The binder covers a surface of a Bacteroidaceae acetyltransferase formed by two helices and the loops around them. One helix offers a patch of small, largely nonpolar side chains, with charged residues at its edges and exposed backbone nearby. The binder, a 65-residue protein with three helices, meets this surface mainly through its N-terminal loop, its first helix and the loop after its second helix.

Target sequence: MQKRFNLQPGAIADLPRMQQTFEASVRQMCNRDYTEAQLDAWIGRATPSRWEELLTGDLQFLLAEEEATKALAGFTSINTQGYLHSMFVHPDYQRQGVATLLLNAAEAFARKHDAPSVHSEVSLTAQPFFTAKGYHIIKEQTVNIHPESLQNAVMEKQL

Starting binder: NPFELSEEEERTLRALLAFLADPDARIDPAQYEAFERLAERLHEHGEWSPEKLAQHRAVFRERAR

Folding the sequences together gives this model.
């Protein structure tokens, strides 16, 4: 029987498990597209104060939990204007529909708040998934995350 | 289970992205068939709207070898 996942809002109490999920995903899923140094820089930017800023700002965090274990399978965050900031699936939950579940929920949130589109700064690793979900590249860009630079793209889908 | 990409589909999407990034790239017959199969599946699962499907198919046809 396939695992089942429940969605729920994220809060500061969820920070440790979101951090672990983010780090595991970046290190294990993104290494075909980024060097180890680039991944180190990306992970290093996610300081505790940075997480607190994100969790107390305008982003709604959405968590996917495995129903049976309550383990965090992935999370995303989006604001009422349709800006999707993050989307990460734990490597142990890959290829089980978690990313689709999270993106569908984020898009539903955006629709509920009358956002006309969803846009996000999408890693090279995630671009195939967003393309499959109907997003298109608006702009390719390089982001400076000292001491490295990482390529990504702004992608958008009209709702 | 929600929609999920196969490994083959992910490889095809990476090829599609590389193709779209290069305005001079052409599609050989095998790539054309792979892109068409992908587009059809994404549309059948509700991931690509009819408009998105039509847009991509027009590009595939225009730049086919």
């Amino acid at each position: 029987m396939q695992k089942r996942f429940n969605l729920q809002p994220g809060a500061i109490a969820d920070l440790p498990r979101m951090q672990q999920t983010f780090e595991a995903s970046v290190r294990q899923m993104c290494n075909r597209d980024y060097t180890e140094a680039q991944l180190d820089a990306w992970i290093g930017r996610a300081t505790p104060s940075r997480w607190e800023e994100l969790l107390t700002g305008d982003l709604q965090f959405l968590l996917a939990e495995e129903e049976a274990t309550k383990a965090l399978a992935g999370f995303t965050s989006i604001n009422t204007q349709g800006y999707l900031h993050s989307m990460f699936v734990h490597p142990d939950y890959q290829r089980q529909g978690v990313a689709t579940l999270l993106l569908n929920a984020a898009e539903a949130f955006a629709r509920k708040h009358d956002a006309p589109s969803v846009h996000s700064e999408v890693s090279l690793t995630a671009q195939p998934f967003f393309t499959a979900k109907g997003y298109h590249i608006i702009k390719e860009q390089t982001v400076n995350i000292h001491p490295e630079s990482l390529q990504n793209a702004v992608m958008e889908k009209q709702l | 289970n929600p929609f999920e990409l196969s490994e083959e589909e992910e490889r095809t999407l990476r090829a599609l992205l590389a193709f779209l990034a290069d305005p001079d790239a052409r599609i050989d017959p095998a790539q054309y068939e792979a892109f068409e199969r992908l587009a059809e599946r994404l549309h059948e699962h509700g991931e690509w709207s009819p408009e998105k499907l039509a847009q991509h198919r027009a590009v595939f046809r225009e730049r086919a070898r």

Every structure here is predicted, and every binding outcome is inferred from those predictions rather than measured. Each step makes two replacements in the best design so far, called the reference, so an outcome belongs to the pair.

## Step 1: positions 3 and 16

Together, p.Phe3Glu in the N-terminal loop and p.Leu16Glu in helix 1 are predicted to impair binding severely. The backbone of binder Phe3 hydrogen-bonds to target Thr100, and Leu16 grazes target Thr131, whereas neither glutamate keeps a lasting contact. The binder shifts, and its Pro2 and Lys52 lose contacts too. Charge may be poorly tolerated at one or both of these hydrophobic positions. The starting design remains the reference.

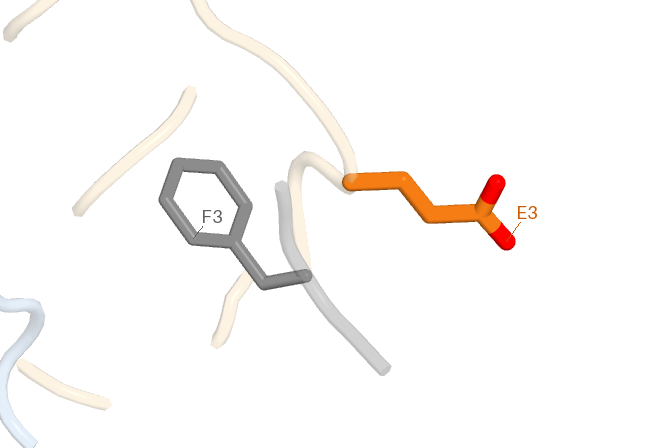
The p.Phe3Glu site, old binder overlaid on the new pose, with the old side chain gray and the new one orange; target residues, otherwise blue, are too distant to be drawn. In every panel, a dashed line is a polar contact in that particular model; some don't hold up in repeat predictions, and the text doesn't count them.

## Step 2: positions 3 and 5

With p.Phe3Tyr and p.Leu5Ile, both in the N-terminal loop, the design outperforms the reference in silico. Binder Tyr3 keeps the backbone hydrogen bond to target Thr100 and adds one to Lys133. Ile5 retains the backbone bond to target Arg95 but loses leucine's contact with Ala132, while binder Pro2 leaves target Gly97. These conservative changes may seat the loop more favorably, though neither can be credited alone. Both are carried forward.

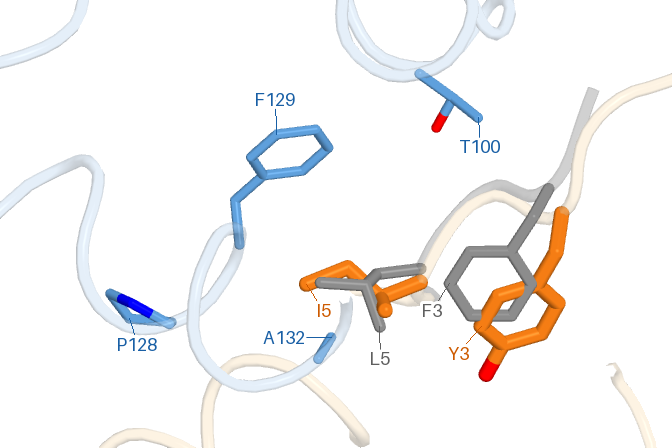
Replacements p.Leu5Ile and p.Phe3Tyr with target Thr100, Pro128, Phe129 and Ala132.

## Step 3: positions 4 and 14

The pair p.Glu4Asp and p.Arg14Tyr is far less likely to bind, by the model. In the reference, loop residue Glu4 lies against target Arg95 and hydrogen-bonds to the Gly97 backbone. Arg14, in helix 1, forms a salt bridge with target Asp33 and touches Pro128 and the like-charged Arg32. The variant cannot be placed reliably, so its contacts are unknown; a shorter reach at 4 and a missing charge at 14 are both plausible costs.

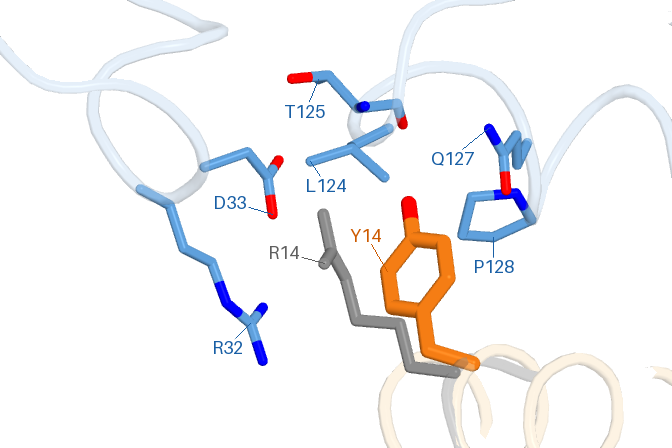
Replacement p.Arg14Tyr, overlaid on the earlier pose, with target Arg32, Asp33 and Pro128.

## Step 4: positions 4 and 47

Two loop replacements, p.Glu4Ile and p.Glu47Trp, are predicted to destabilize the complex greatly. Binder Glu47, just after helix 2, normally forms a salt bridge with target Lys133. Tryptophan cannot supply that charge, and an isoleucine side chain cannot make the hydrogen bond of Glu4. Either loss could explain why no dependable arrangement emerges.

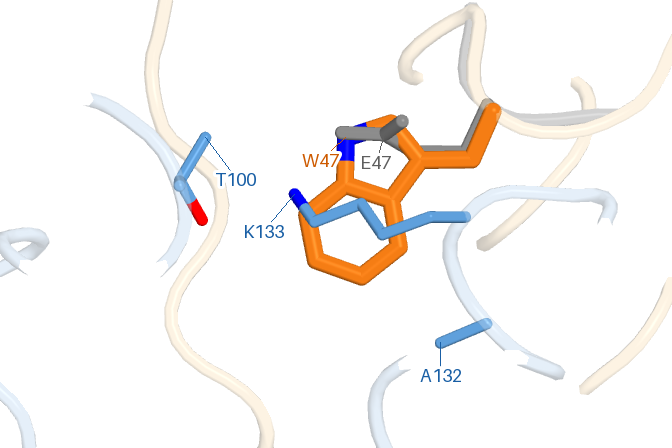
Replacement p.Glu47Trp, overlaid on the earlier pose, with target Thr100, Ala132 and Lys133.

## Step 5: positions 3 and 47

Combining p.Tyr3Phe with p.Glu47Arg gives a design that badly underperforms in silico. Its position on the target is uncertain. Phenylalanine merely restores the starting residue, which was compatible with a defined interface. Suspicion therefore falls on Arg47, which would face target Lys133 with a like charge in place of a salt bridge.

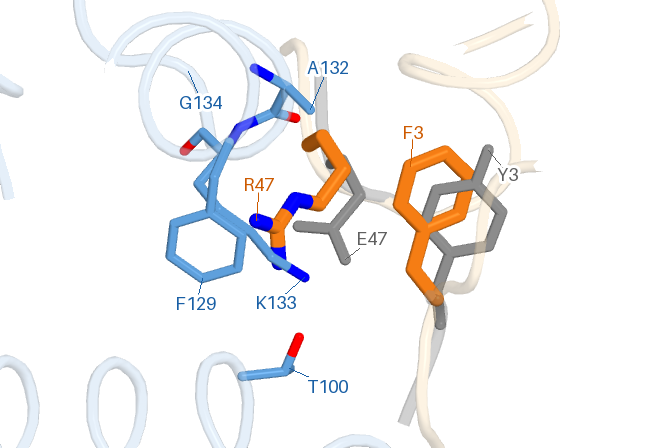
Replacements p.Glu47Arg and p.Tyr3Phe, overlaid on the earlier pose, with target Thr100, Phe129 and Lys133.

## Step 6: positions 7 and 13

In helix 1, p.Glu7Arg and p.Leu13Lys are predicted to impair binding sharply. Binder Glu7 pairs with target Arg95, and Leu13 nestles against target Pro128, Thr131 and Ala132. The variant yields no trustworthy placement, but chemistry suggests two problems: arginine could repel Arg95, and lysine would bring a charge into a largely nonpolar patch. The reference is still the design from step 2.

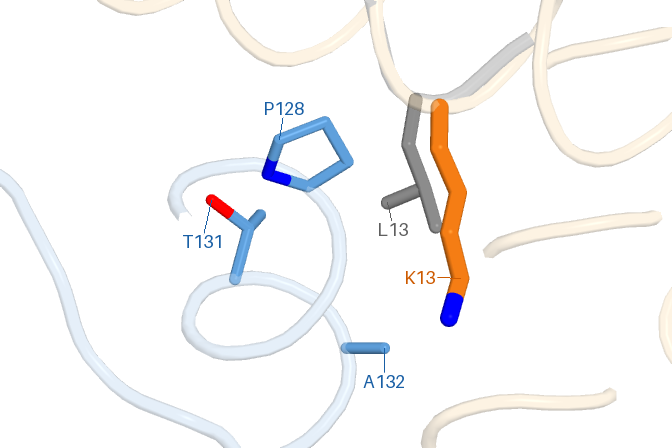
Replacement p.Leu13Lys, overlaid on the earlier pose, with target Pro128, Thr131 and Ala132.

## Step 7: positions 7 and 13

At the same positions, p.Glu7Gln and p.Leu13Met are predicted to improve binding. Gln7 stays against target Arg95 without the salt bridge, so that bridge appears dispensable. Met13 covers the same target residues as leucine, and its flexible, nonpolar chain may fit them more comfortably.

The binder's N-terminal loop also rearranges. Glu4 gains a hydrogen bond to the target Thr100 backbone and contact with Phe129, Ile5 reaches target Ala132, and both let go of target Arg95. The benefit may therefore arise partly away from the replaced residues. This design becomes the reference.

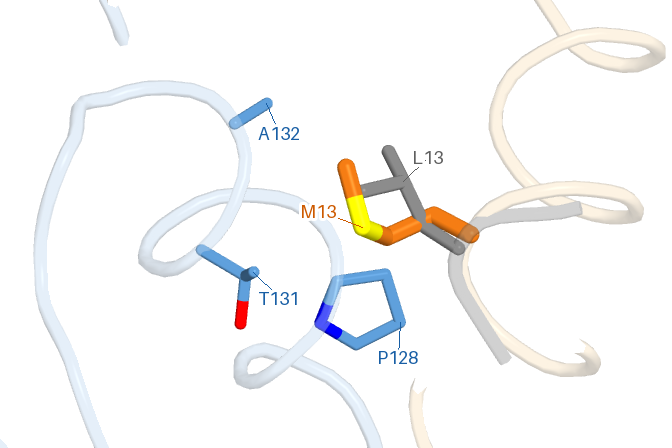
Replacement p.Leu13Met with target Pro128, Thr131 and Ala132.

## Step 8: positions 1 and 2

By the model, a binder carrying p.Asn1Arg and p.Pro2Arg is much less likely to bind. At the tip of the reference loop, Asn1 touches target Gln2 and hydrogen-bonds to the backbone of Lys3 and Gln96, while Pro2 rests on target Gly97 and Thr100. The variant has no reliable docking geometry. Long, charged side chains may suit this close approach poorly, and removing proline may loosen the loop.

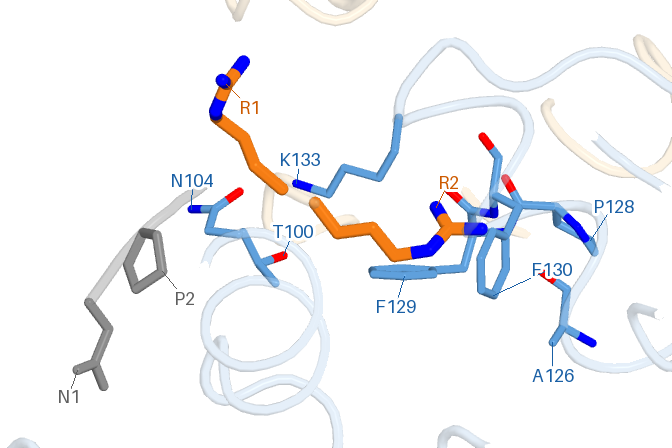
Replacements p.Asn1Arg and p.Pro2Arg, overlaid on the earlier pose, with target Thr100, Asn104, Phe129 and Lys133.

## Step 9: positions 14 and 48

Introducing p.Arg14Trp and p.Trp48Asn is predicted to destabilize the complex severely. The first removes the charge that pairs with target Asp33. The second removes a loop tryptophan that hydrogen-bonds to the target Thr131 backbone, a distance asparagine may be too short to span. The model cannot settle on a placement, so both explanations remain inferences.

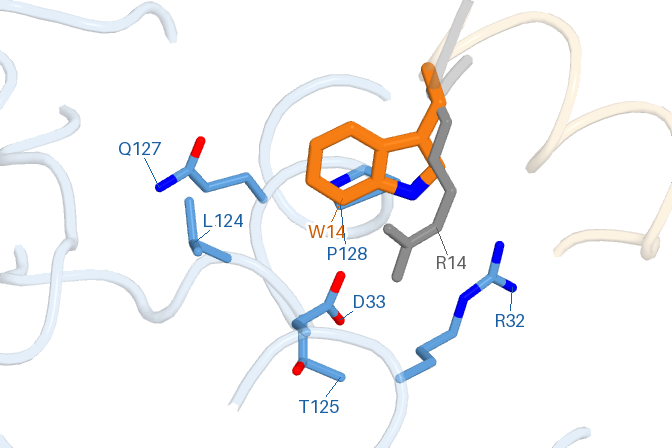
Replacement p.Arg14Trp, overlaid on the earlier pose, with target Arg32, Asp33 and Pro128.

## Step 10: positions 10 and 34

The design with p.Glu10Arg in helix 1 and p.Ala34Arg in helix 2 underperforms by a wide margin in silico. Binder Glu10 forms a salt bridge with target Arg95 and touches Pro128, whereas Ala34 has no persistent target partner. The variant sits differently, with neither arginine steadily engaging the target. Charge reversal opposite Arg95 seems the likelier cause.

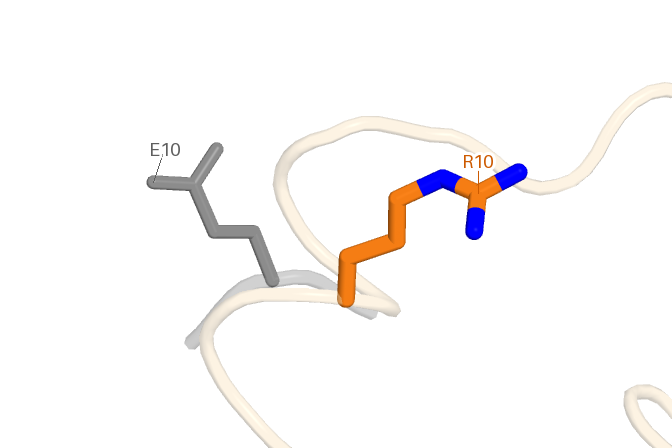
The p.Glu10Arg site, old binder overlaid on the new pose, with no target residue near enough to draw.

## Step 11: positions 14 and 21

Along helix 1, p.Arg14His and p.Ala21Arg are predicted to impair binding greatly. His14 keeps contact with target Pro128 but loses Asp33 and Arg32. Where Ala21 only brushes target Glu140, Arg21 forms a salt bridge with it and a hydrogen bond to Gln127. Binder Asn1, Glu4 and Glu10 also lose some packing. New bonds at the edge of the site apparently do not repay the losses elsewhere.

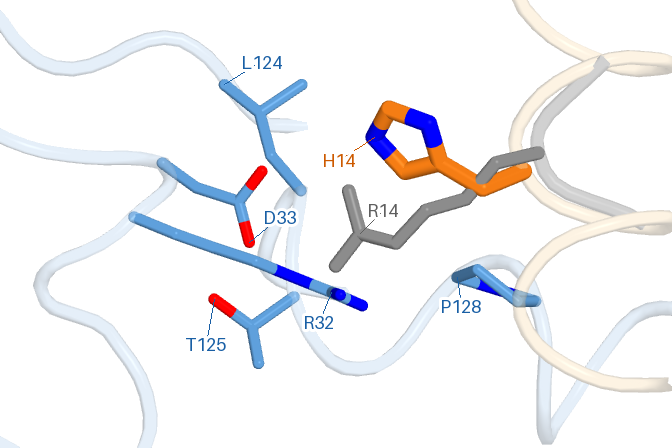
Replacement p.Arg14His with target Arg32, Asp33 and Pro128.

## Step 12: positions 3 and 7

With p.Tyr3Trp and p.Gln7Ser, the model finds the design far less likely to bind. Position 3 trades its backbone hydrogen bonds to target Thr100 and Lys133 for contact with Thr125, Ala126 and Phe129, and the short Ser7 no longer holds target Arg95. Binder Glu4 and Ile5 return to Arg95, and Glu10 pairs with target Arg32, but Asn1, Pro2 and Glu4 lose other contacts. The larger ring may draw the loop out of its favored position.

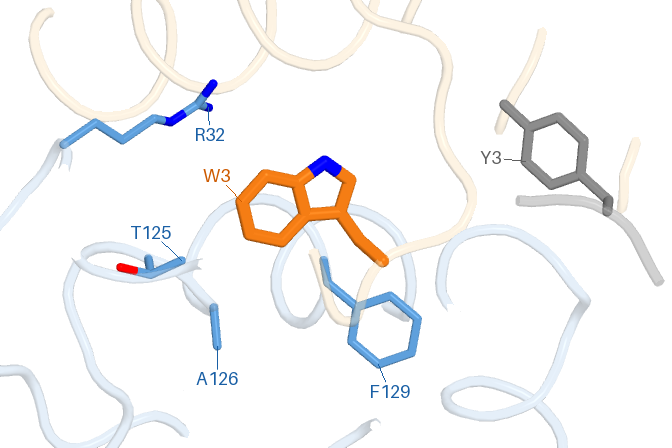
Replacement p.Tyr3Trp, old binder overlaid on the new pose, with target Arg32, Thr125, Ala126 and Phe129.

## Step 13: positions 4 and 14

The replacements p.Glu4Leu and p.Arg14Glu are predicted to destabilize the complex strongly. Binder Glu4 now hydrogen-bonds to both the side chain and backbone of target Thr100, which a leucine side chain cannot do. Glu14 might complement target Arg32, but it would also confront Asp33 with a like charge. No credible pose is available to separate these effects.

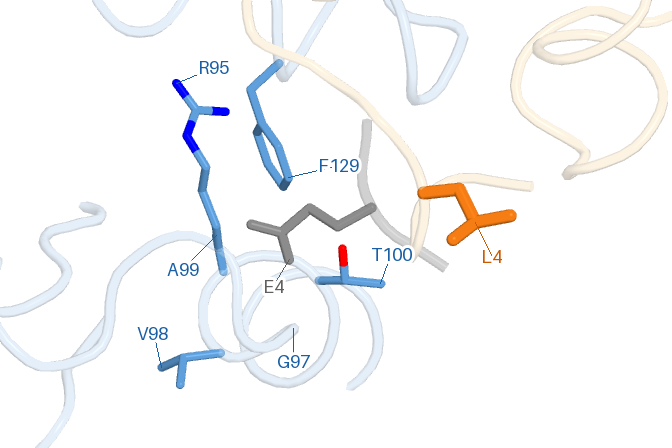
Replacement p.Glu4Leu, overlaid on the earlier pose, with target Gly97, Thr100 and Phe129.

## Step 14: positions 2 and 14

In silico, p.Pro2Ser with p.Arg14Tyr greatly underperforms the reference. Ser2 only skims target Thr100, losing proline's snug contact there and with Gly97. Tyr14 lies against target Asp33 and Pro128 and hydrogen-bonds to Asp33 and the Thr125 backbone. Binder Glu4 exchanges packing against target Phe129 for Thr100, and Asn1 slips off target Gln2. Neutral hydrogen bonds may not replace the salt bridge, or the loss of proline may dominate.

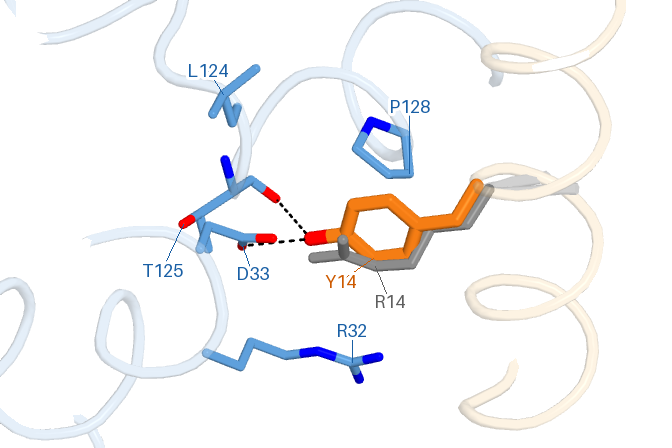
Replacement p.Arg14Tyr with target Arg32, Asp33, Thr125 and Pro128.

## Step 15: positions 3 and 47

Pairing p.Tyr3Ser with p.Glu47Asp is predicted to impair binding heavily. Asp47 preserves the salt bridge with target Lys133, while Ser3 gives up target Thr100 and Lys133 for a backbone-to-backbone bond with Arg95. Binder Glu4 and Ile5 gain hydrogen bonds to target Val98 and Arg95, respectively, but Asn1 and Pro2 lose packing. This points toward the rearranged N-terminal loop, although a cost from the shorter Asp47 cannot be excluded.

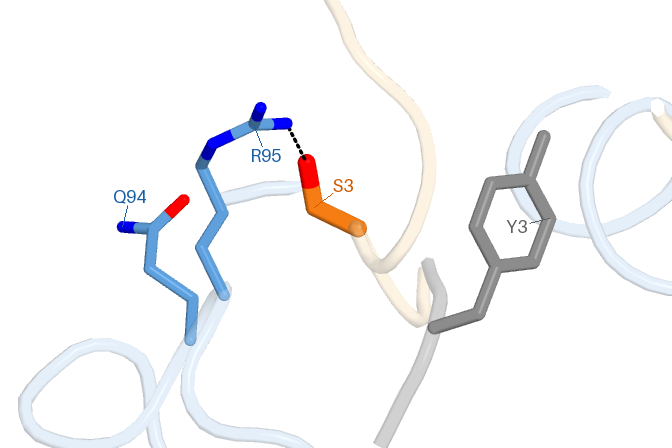
Replacement p.Tyr3Ser, old binder overlaid on the new pose, with target Gln94 and Arg95.

## Step 16: positions 21 and 47

A design bearing p.Ala21Ser and p.Glu47Arg is much less likely to bind, by the model. Its placement is unresolved. Serine is a small change at a position that scarcely reaches target Glu140, whereas arginine reverses the charge facing target Lys133. The similar result in step 5, with a different partner replacement, strengthens the case against Arg47.

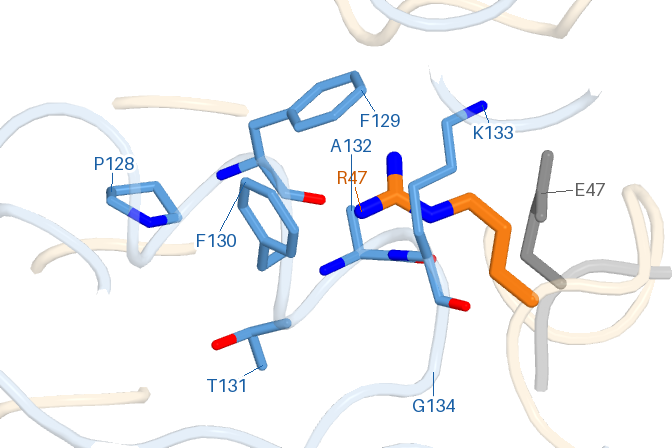
Replacement p.Glu47Arg, overlaid on the earlier pose, with target Ala132, Lys133 and Gly134.

## What the predictions favor

The best design overall is the reference from step 7, carrying p.Phe3Tyr, p.Leu5Ile, p.Glu7Gln and p.Leu13Met. It outperforms the starting design in silico, and its interface is predicted with confidence.

Final binder: NPYEISQEEERTMRALLAFLADPDARIDPAQYEAFERLAERLHEHGEWSPEKLAQHRAVFRERAR

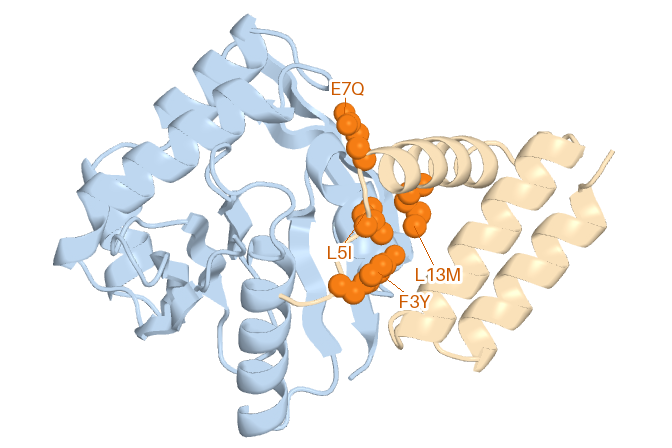
The whole final complex, target pale blue and binder pale orange, with side chains that differ from the start as orange spheres.

Because replacements come in pairs, preferences at single positions are inferences. At the center, the predictions favor nonpolar cover for target Pro128, Thr131 and Ala132, supplied by binder Met13 with Ile5, Leu17 and Leu42. Around it they favor complementary charges: an acid at binder position 10 for target Arg95, arginine at 14 for Asp33, and an acid at 47 for Lys133. Neutral glutamine serves at 7, and binder Trp48 supplies a hydrogen bond to the target Thr131 backbone.

In the binder's N-terminal loop, the favored set is Asn1, a rigid Pro2, tyrosine at 3 and a hydrogen-bonding glutamate at 4, together following the target from Gln96 to Thr100. The predictions argue against reversing the paired charges, putting charge at 13, giving up Arg14 or Glu4, and accepting new contacts at the price of displacing this loop.